# Fitting a nanobody to a menaquinone biosynthesis protein

A tyrosine on a loop is the landmark of this site on a menaquinone biosynthesis protein from Pseudomonadota. The site also includes a helical face, a histidine-rich strand and a proline-glycine-serine loop. Every structure and binding effect described here is computed, not measured.

Target sequence: MSVSAFNRRWAAVILEALTRHGVRHVCIAPGSRSTPLTLAAAENPAFIHHTHFDERGLGHLALGLAKASKQPVAVIVTSGTAVANLYPALIEAGLTGEKLILLTADRPPELIDCGANQAIRQAGMFASHPSQTLSLPRPTQDIPARWLVSTIDNALAMLHAGALHINCPFAEPLYGDMNDTGLVWQQRLGDWWQDEKPWLARSASTGKRQNSATGSSGDKNAASL

Starting nanobody: QVQLQESGGGLVQPGGSLRLSCAASGSIFSILIAGWYRQAPGKQREPVAISPDPDSTDYAEPVKGRFTISRDNAQNKVYLQMNSLKPEDTAVYYCWLILQGQPGLSWGQGTQVTVSS

This is the structural model for those sequences.
Amino acid sequence: MSVSAFNRRWAAVILEALTRHGVRHVCIAPGSRSTPLTLAAAENPAFIHHTHFDERGLGHLALGLAKASKQPVAVIVTSGTAVANLYPALIEAGLTGEKLILLTADRPPELIDCGANQAIRQAGMFASHPSQTLSLPRPTQDIPARWLVSTIDNALAMLHAGALHINCPFAEPLYGDMNDTGLVWQQRLGDWWQDEKPWLARSASTGKRQNSATGSSGDKNAASL
Amino acid sequence: QVQLQESGGGLVQPGGSLRLSCAASGSIFSILIAGWYRQAPGKQREPVAISPDPDSTDYAEPVKGRFTISRDNAQNKVYLQMNSLKPEDTAVYYCWLILQGQPGLSWGQGTQVTVSS
């Protein structure tokens, strides 16, 4: 089992799910922990990348892009104090209504509070200022890809204005061979990869709905919003 | 659009060394993130090395301890030092860069490395 290969497949599902909600601009700061997210964004042709060394400046660049495009904008930063530097832009998004999707890489739970160098408590760092906070588990094949996509779809569906903070833990190694690890796991999303729709907007193509063939009119499985 | 030029490839015997170079011509912007991929005949492109920030490096498992990625920020160049080369390292090697202030990921045209006796 390749940890680095599966980190990349997990991150690729996250970034692809964002494209289904209109995210096209992605702002990227450098950093080791965020490598799986950075590569997922760079390798997905739907994104327009914007880069900056300074995470505080990157956050304000993202806010400007969201104001100009009137679309959600994603921001990718590494762990630690890089996350805290997004706070000013996050607060402003809450006040002015732009949608920012903050993808903050983190150490896996087993390294938090164990004396790991430069570790800070990222989950909940922004208190009540995000419109939503989503703390993802560490990547594992024991969690279905459908759960990951549905979780992101729900968070985006509830995001009417302001920031969504998605905390994304990744275990080392962060970079390595792309092999077939997790290929079956991601393939279980089926036609989702080709149809450009959010998972929750799909009608019956996966067979997940009730199999009452008569009377089914392609009804949506969208959550009760 | 920034143009990338790889160089330093060639034919080498097993156990030998090569140093690949990647230059970003036409750009005054700093290298934000850099990496190397390789593609052997009939195989998928695979990652080799990454410099995700100026102070960090990481490597694919088959090359750990043998390959070293480095940067020369003053010249906007990226290097791949390849030691203890094996026949399995035979591939076209591509650099890629993300430059500060530039949209998108830039790719080079590749340089051939052949390891055979």

Numbering runs sequentially along each chain, without an antibody scheme. Each candidate is made from the parent, the best design up to that point.

## Candidate 1

What happens on mutating leucine 32 to tyrosine and glycine 104 to glutamine? Leu32 in CDR1 rests against target Pro30, Thr51 and Phe53, while Gly104 in CDR3 grazes target His49.

Predicted affinity falls, and the starting design remains the parent. No reliable binding geometry emerges. Either larger side chain could crowd the interface, but their effects cannot be separated.

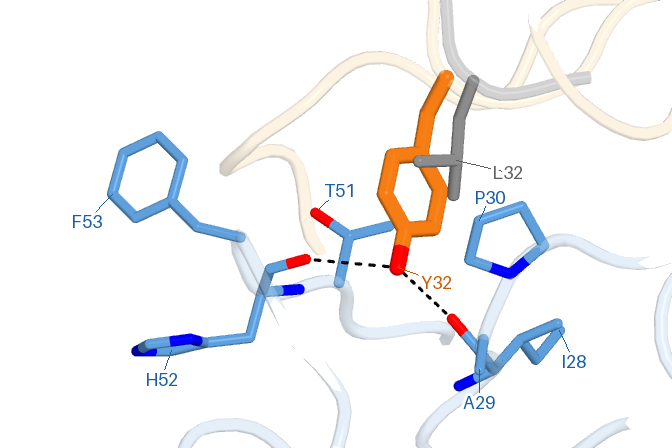
Leucine 32 to tyrosine near target Pro30, Thr51 and Phe53, with the old side chain gray, the new one orange and target residues blue. Dashes in these pictures mark polar contacts in a single prediction; some don't hold up in repeat predictions, and the text doesn't count them.

## Candidate 2

How does leucine 32 to proline fare on its own, at the same patch of target Pro30, Thr51 and Phe53?

It outperforms the start in silico and becomes the parent. Pro32 keeps target Thr51 and Phe53 but releases Pro30. Binder Ile33 gains target Ile28, and binder Tyr37 settles against target Leu39 and Glu43, while binder Trp96 leaves Leu39. The compact ring may help CDR1 sit more snugly.

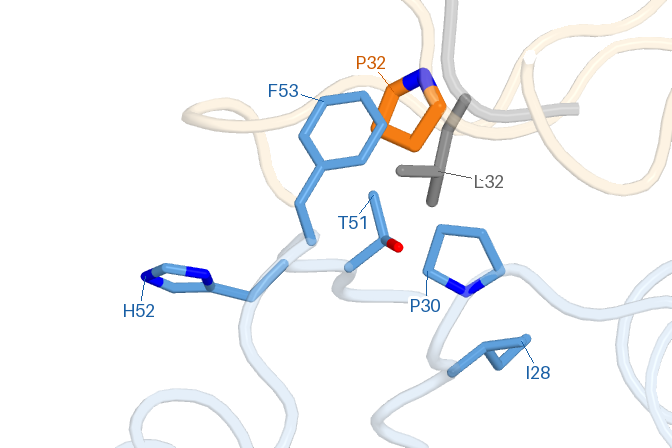
Leucine 32 to proline beside target Pro30, Thr51 and Phe53.

## Candidate 3

Asp53 in CDR2 lies against target Pro30 and Gly31. What follows from mutating aspartate 53 to tyrosine?

The mutation is predicted to be harmful and is dropped. Tyrosine touches the same residues, while binder Pro47 gains target Leu39 and binder Trp96 loses target Ala42. These contacts do not clearly explain the decline, though the larger ring finds no new partner.

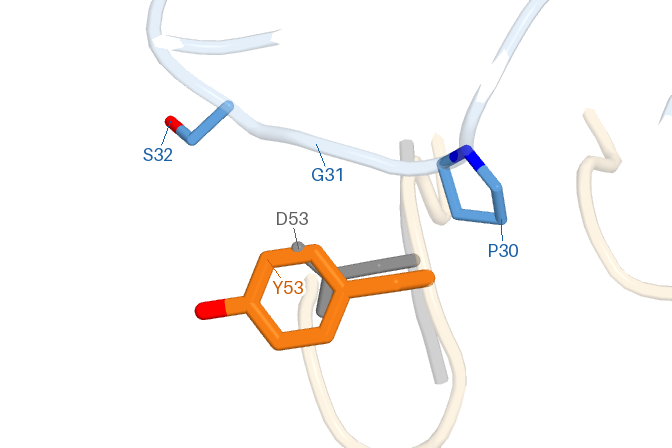
Aspartate 53 to tyrosine beside target Pro30, Gly31 and Ser32.

## Candidate 4

What is the effect of isoleucine 31 to tryptophan with isoleucine 33 to valine? In CDR1, Ile31 only brushes target Phe53, whereas Ile33 sits against target Ile28 and Pro30.

Predicted affinity is lower, so the parent stays. Neither new residue holds a lasting contact, and the nanobody shifts, with its Tyr37 trading packing against target Leu39 and Glu43 for a hydrogen bond to target Arg8. Valine may be too short to reach the patch, although the tryptophan could also contribute.

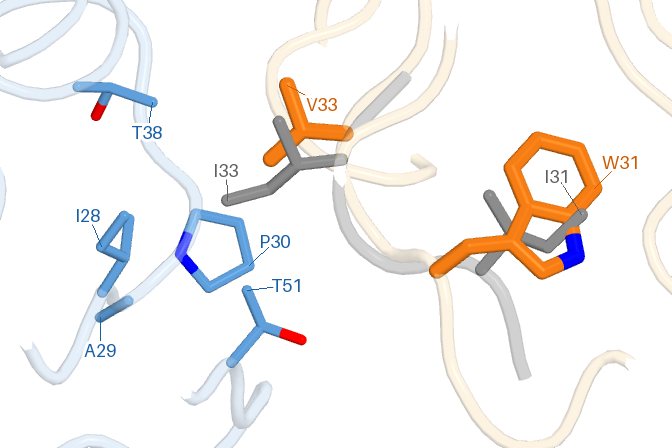
Isoleucine 33 to valine and isoleucine 31 to tryptophan, with target Ile28, Pro30 and Thr38.

## Candidate 5

Binder Pro32 meets target Thr51 and Phe53, and Ile50 in CDR2 meets target Thr35, Leu39 and Tyr175. How does the design respond to proline 32 to tryptophan plus isoleucine 50 to glutamate?

Predicted affinity falls steeply, and the pair is discarded. The complex cannot be modelled with confidence. Plausibly, glutamate buries a charge against nonpolar surface, tryptophan overfills its space, or both.

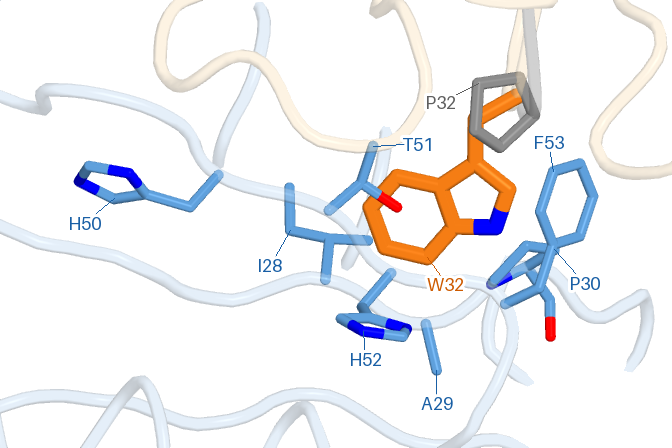
Proline 32 to tryptophan, overlaid on the parent's pose, near target Pro30, Thr51 and Phe53.

## Candidate 6

What does isoleucine 33 to serine do by itself, where the parent's side chain contacts target Ile28 and Pro30?

This candidate underperforms in silico by a wide margin and is set aside. It has no dependable pose, but here a single mutation is responsible. Small, polar serine probably cannot replace isoleucine's hydrophobic packing, a reading consistent with the earlier valine result.

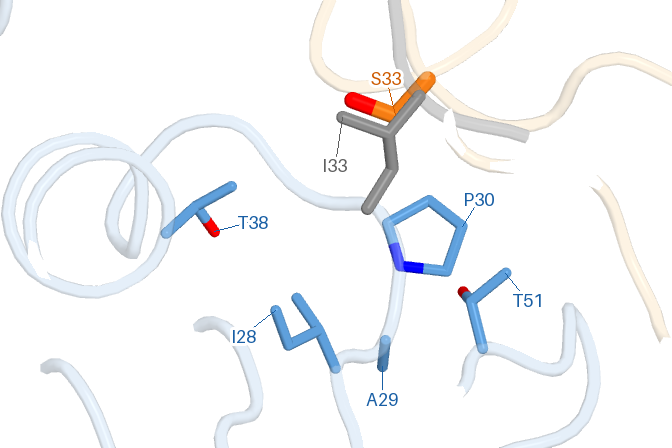
Isoleucine 33 to serine, overlaid on the parent's pose, with target Ile28, Pro30 and Thr38.

## Candidate 7

In CDR2, Pro52 nestles against target Gly31 and Ser32 and shares a main-chain hydrogen bond with Gly31, while Tyr59 skims target Tyr175. What comes of proline 52 to arginine with tyrosine 59 to valine?

Together they are predicted to be harmful, and neither is kept. Arg52 hydrogen-bonds to the backbone of target Gly31 but lacks proline's packing, and Val59 stays marginal. CDR3 gains hydrogen bonds to the target strand, while CDR1 loses contacts with target Phe53 and Pro30. Poorer packing may be the cost, though the valine is not ruled out.

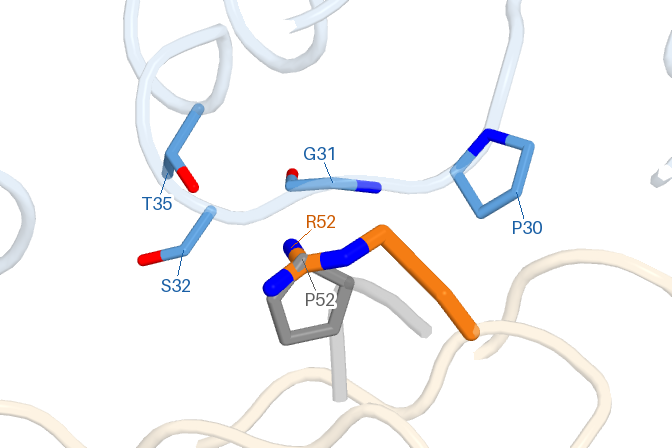
Proline 52 to arginine beside target Pro30, Gly31, Ser32 and Thr35.

## Candidate 8

And what of proline 52 to threonine alone, replacing the ring that lies against target Gly31 and Ser32?

Predicted affinity is lower, and proline stays. Thr52 touches target Pro30 and bonds to the Gly31 backbone, but the nanobody moves, separating its Ile33 from target Pro30 and its Ile98 from target Thr51. As with arginine, a hydrogen bond apparently does not substitute for proline's shape and rigidity.

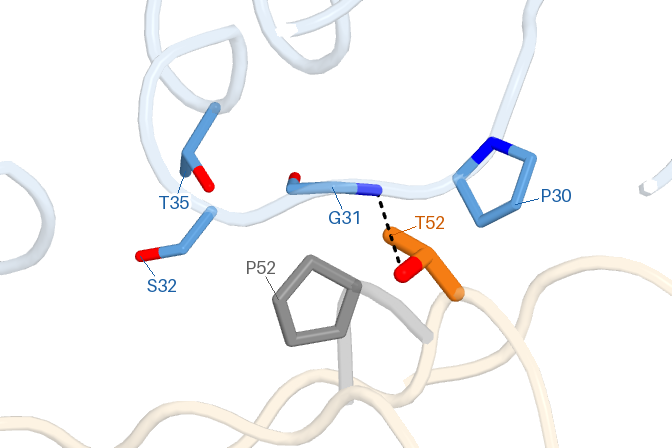
Proline 52 to threonine beside target Pro30, Gly31, Ser32 and Thr35.

## Candidate 9

Leu105 in CDR3 touches Ala42 on the target's helix and His49 on its strand. What results from leucine 105 to aspartate?

Predicted affinity is far lower, and the mutation is rejected. No trustworthy arrangement of the complex is found. A short, charged side chain likely loses the nonpolar contact and is costly to shield from water.

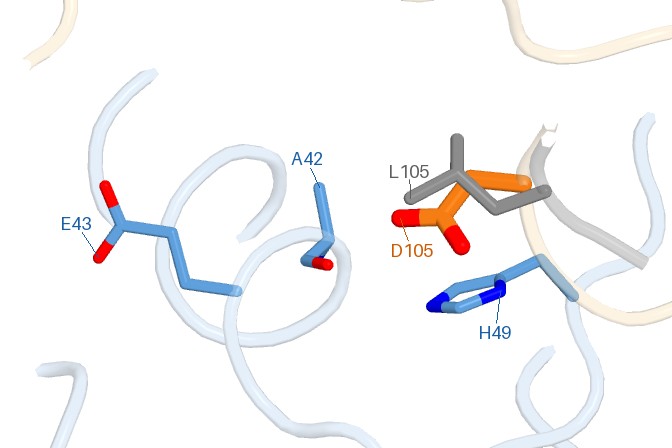
Leucine 105 to aspartate, overlaid on the parent's pose, with target Ala42, Glu43 and His49.

## Candidate 10

How does proline 52 to leucine perform alongside aspartate 58 to asparagine? The proline adjoins target Gly31 and Ser32, and Asp58, also in CDR2, leans on target Tyr175.

The pair underperforms in silico, leaving the parent in place. Asn58 keeps Tyr175 and adds hydrogen bonds to target Ser32 and Thr35. Leu52 touches target Pro30 and Gly31, but the main-chain bond is gone and the pose changes. Given the threonine result, losing proline is the likelier cause.

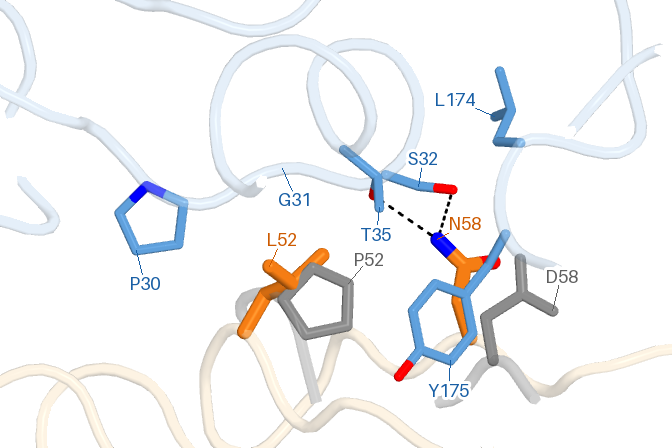
Proline 52 to leucine and aspartate 58 to asparagine, with target Gly31, Ser32, Thr35 and Tyr175.

## Candidate 11

In CDR3, Ile98 contacts target Thr51, and Gly104 pairs its backbone with that of target His49. What happens with isoleucine 98 to valine and glycine 104 to leucine?

The combination is predicted to be very harmful and goes no further. Its placement on the target is uncertain. A side chain at 104 may obstruct backbone pairing, which would also fit the earlier glutamine, but neither glycine mutation is tested alone, and valine may weaken packing too.

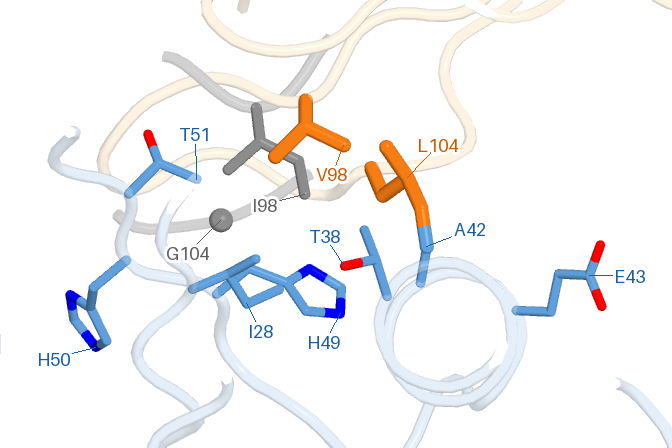
Isoleucine 98 to valine and glycine 104 to leucine, with target Ala42, His49 and Thr51.

## Candidate 12

What follows from aspartate 58 to histidine with isoleucine 98 to leucine? The old side chains contact target Tyr175 and Thr51, respectively.

Predicted affinity rises sharply, making this the new parent. His58 retains Tyr175 and hydrogen-bonds to target Ser32, whose backbone now also bonds to binder Asp53. Leu98 reaches target Ile28, Ala42 and His49 as well as Thr51. Histidine may suit a spot that is both aromatic and polar, and leucine's branching may better fill the space between helix and strand. Neither can be credited alone.

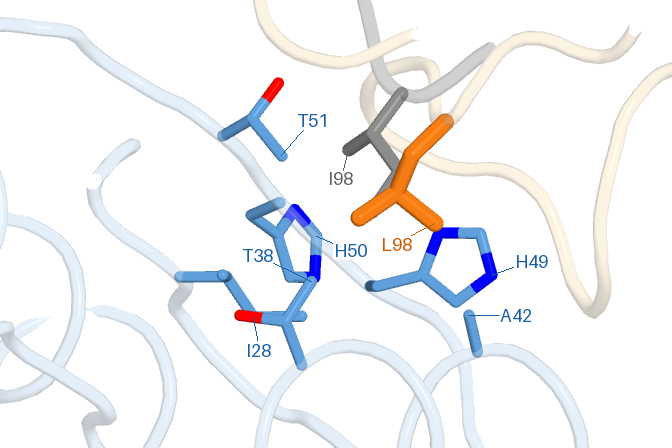
Isoleucine 98 to leucine among target Ile28, Ala42, His49 and Thr51.

## Candidate 13

Binder Pro32 touches target Thr51 and Phe53, while Gln102 in CDR3 hydrogen-bonds through its backbone to target His49. How do proline 32 to isoleucine and glutamine 102 to arginine fare?

Predicted affinity is higher, and both mutations carry forward. Ile32 adds target Pro30 to proline's contacts, whereas Arg102 hardly reaches His49. Binder Tyr37 and Trp96 gain target Leu225, the backbone of binder Val48 bonds to target Tyr175, and binder Glu46 no longer sits near the like-charged target Asp177. The gain may reflect this wider adjustment, since the original leucine has the same partners as Ile32 yet trails proline.

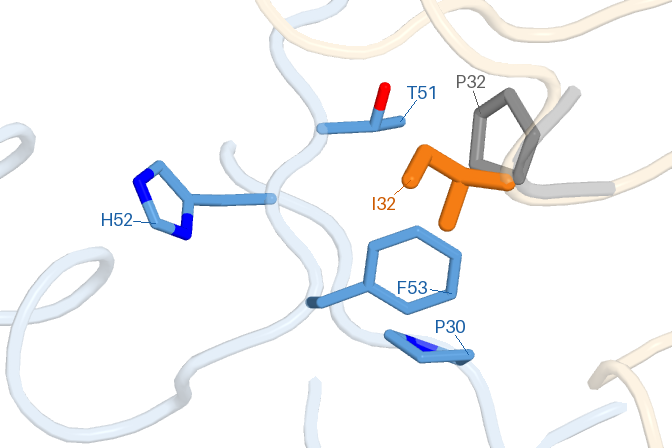
Proline 32 to isoleucine beside target Pro30, Thr51 and Phe53.

## Candidate 14

What does leucine 99 to glutamate do in CDR3, where the backbone of Leu99 hydrogen-bonds to target Thr51?

It is predicted to be harmless but brings no clear gain, so the parent is retained. Glu99 makes the same bond, though binder Pro47 loses target Asp177. The side chain probably matters little because the main chain makes the contact.

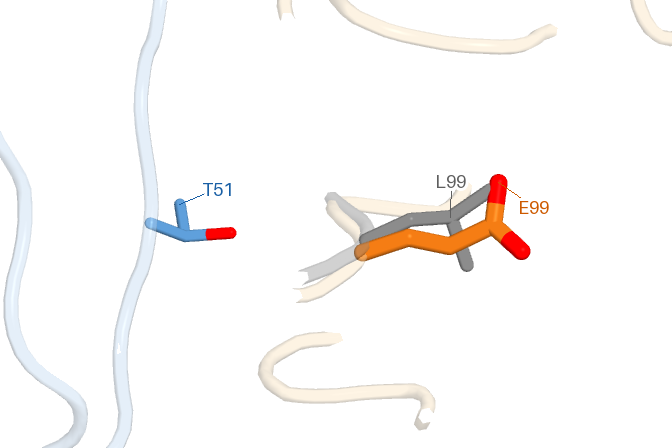
Leucine 99 to glutamate next to target Thr51.

## Candidate 15

Ser30 in CDR1 lightly touches target Phe53, and binder His58 engages target Ser32 and Tyr175. What is the effect of serine 30 to tyrosine with histidine 58 to valine?

Predicted affinity falls a long way, and the parent stands. Tyr30 finds no stable partner. Val58 still touches Tyr175 but loses the bond to Ser32, and the hydrogen bonds from binder Asp53 to Ser32 and binder Ala49 to Tyr175 also disappear. Losing this polar network is a likely explanation, although the tyrosine may share the blame.

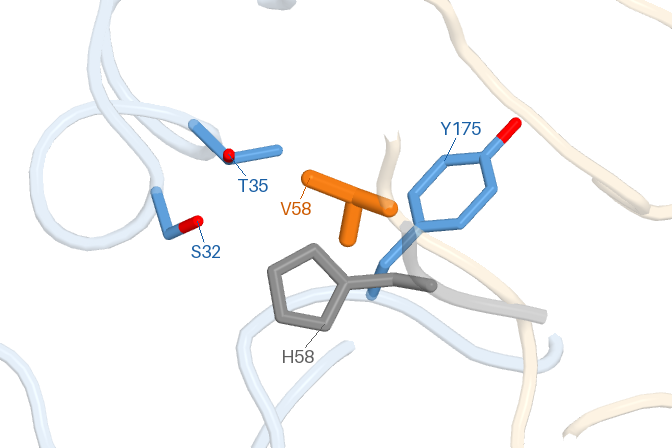
Histidine 58 to valine with target Ser32, Thr35 and Tyr175.

## The resulting design

Candidate 13 is the best overall, with far higher predicted affinity than the start. It carries leucine 32 to isoleucine, aspartate 58 to histidine, isoleucine 98 to leucine and glutamine 102 to arginine.

Final nanobody: QVQLQESGGGLVQPGGSLRLSCAASGSIFSIIIAGWYRQAPGKQREPVAISPDPDSTHYAEPVKGRFTISRDNAQNKVYLQMNSLKPEDTAVYYCWLLLQGRPGLSWGQGTQVTVSS

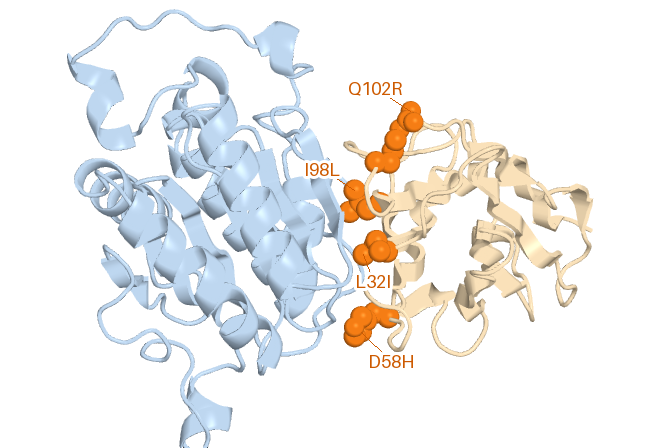
The whole final complex, with the target pale blue, the binder pale orange and side chains that differ from the start as orange spheres.

## What this target wants

Around target Pro30, Thr51 and Phe53, the predictions favor aliphatic binder side chains, with isoleucine at 32 and 33. At target Gly31 and Ser32, they favor binder Pro52 and Asp53. Target Tyr175 is held by nonpolar binder Pro47 and Ile50, by framework backbone bonds, and by binder His58, which both packs there and hydrogen-bonds to target Ser32.

Along the target strand from His49 to Thr51, the models favor CDR3 backbone pairing, with leucine at 98 and 105 and glycine at 104. Position 99 tolerates a charge.

The predictions argue most directly against replacing binder Pro52, or placing serine at 33, tyrosine at 53 or aspartate at 105. Large aromatics at 32, a charge at 50, valine at 58 and bulk at 104 also look unfavorable, though that evidence comes only from paired mutations.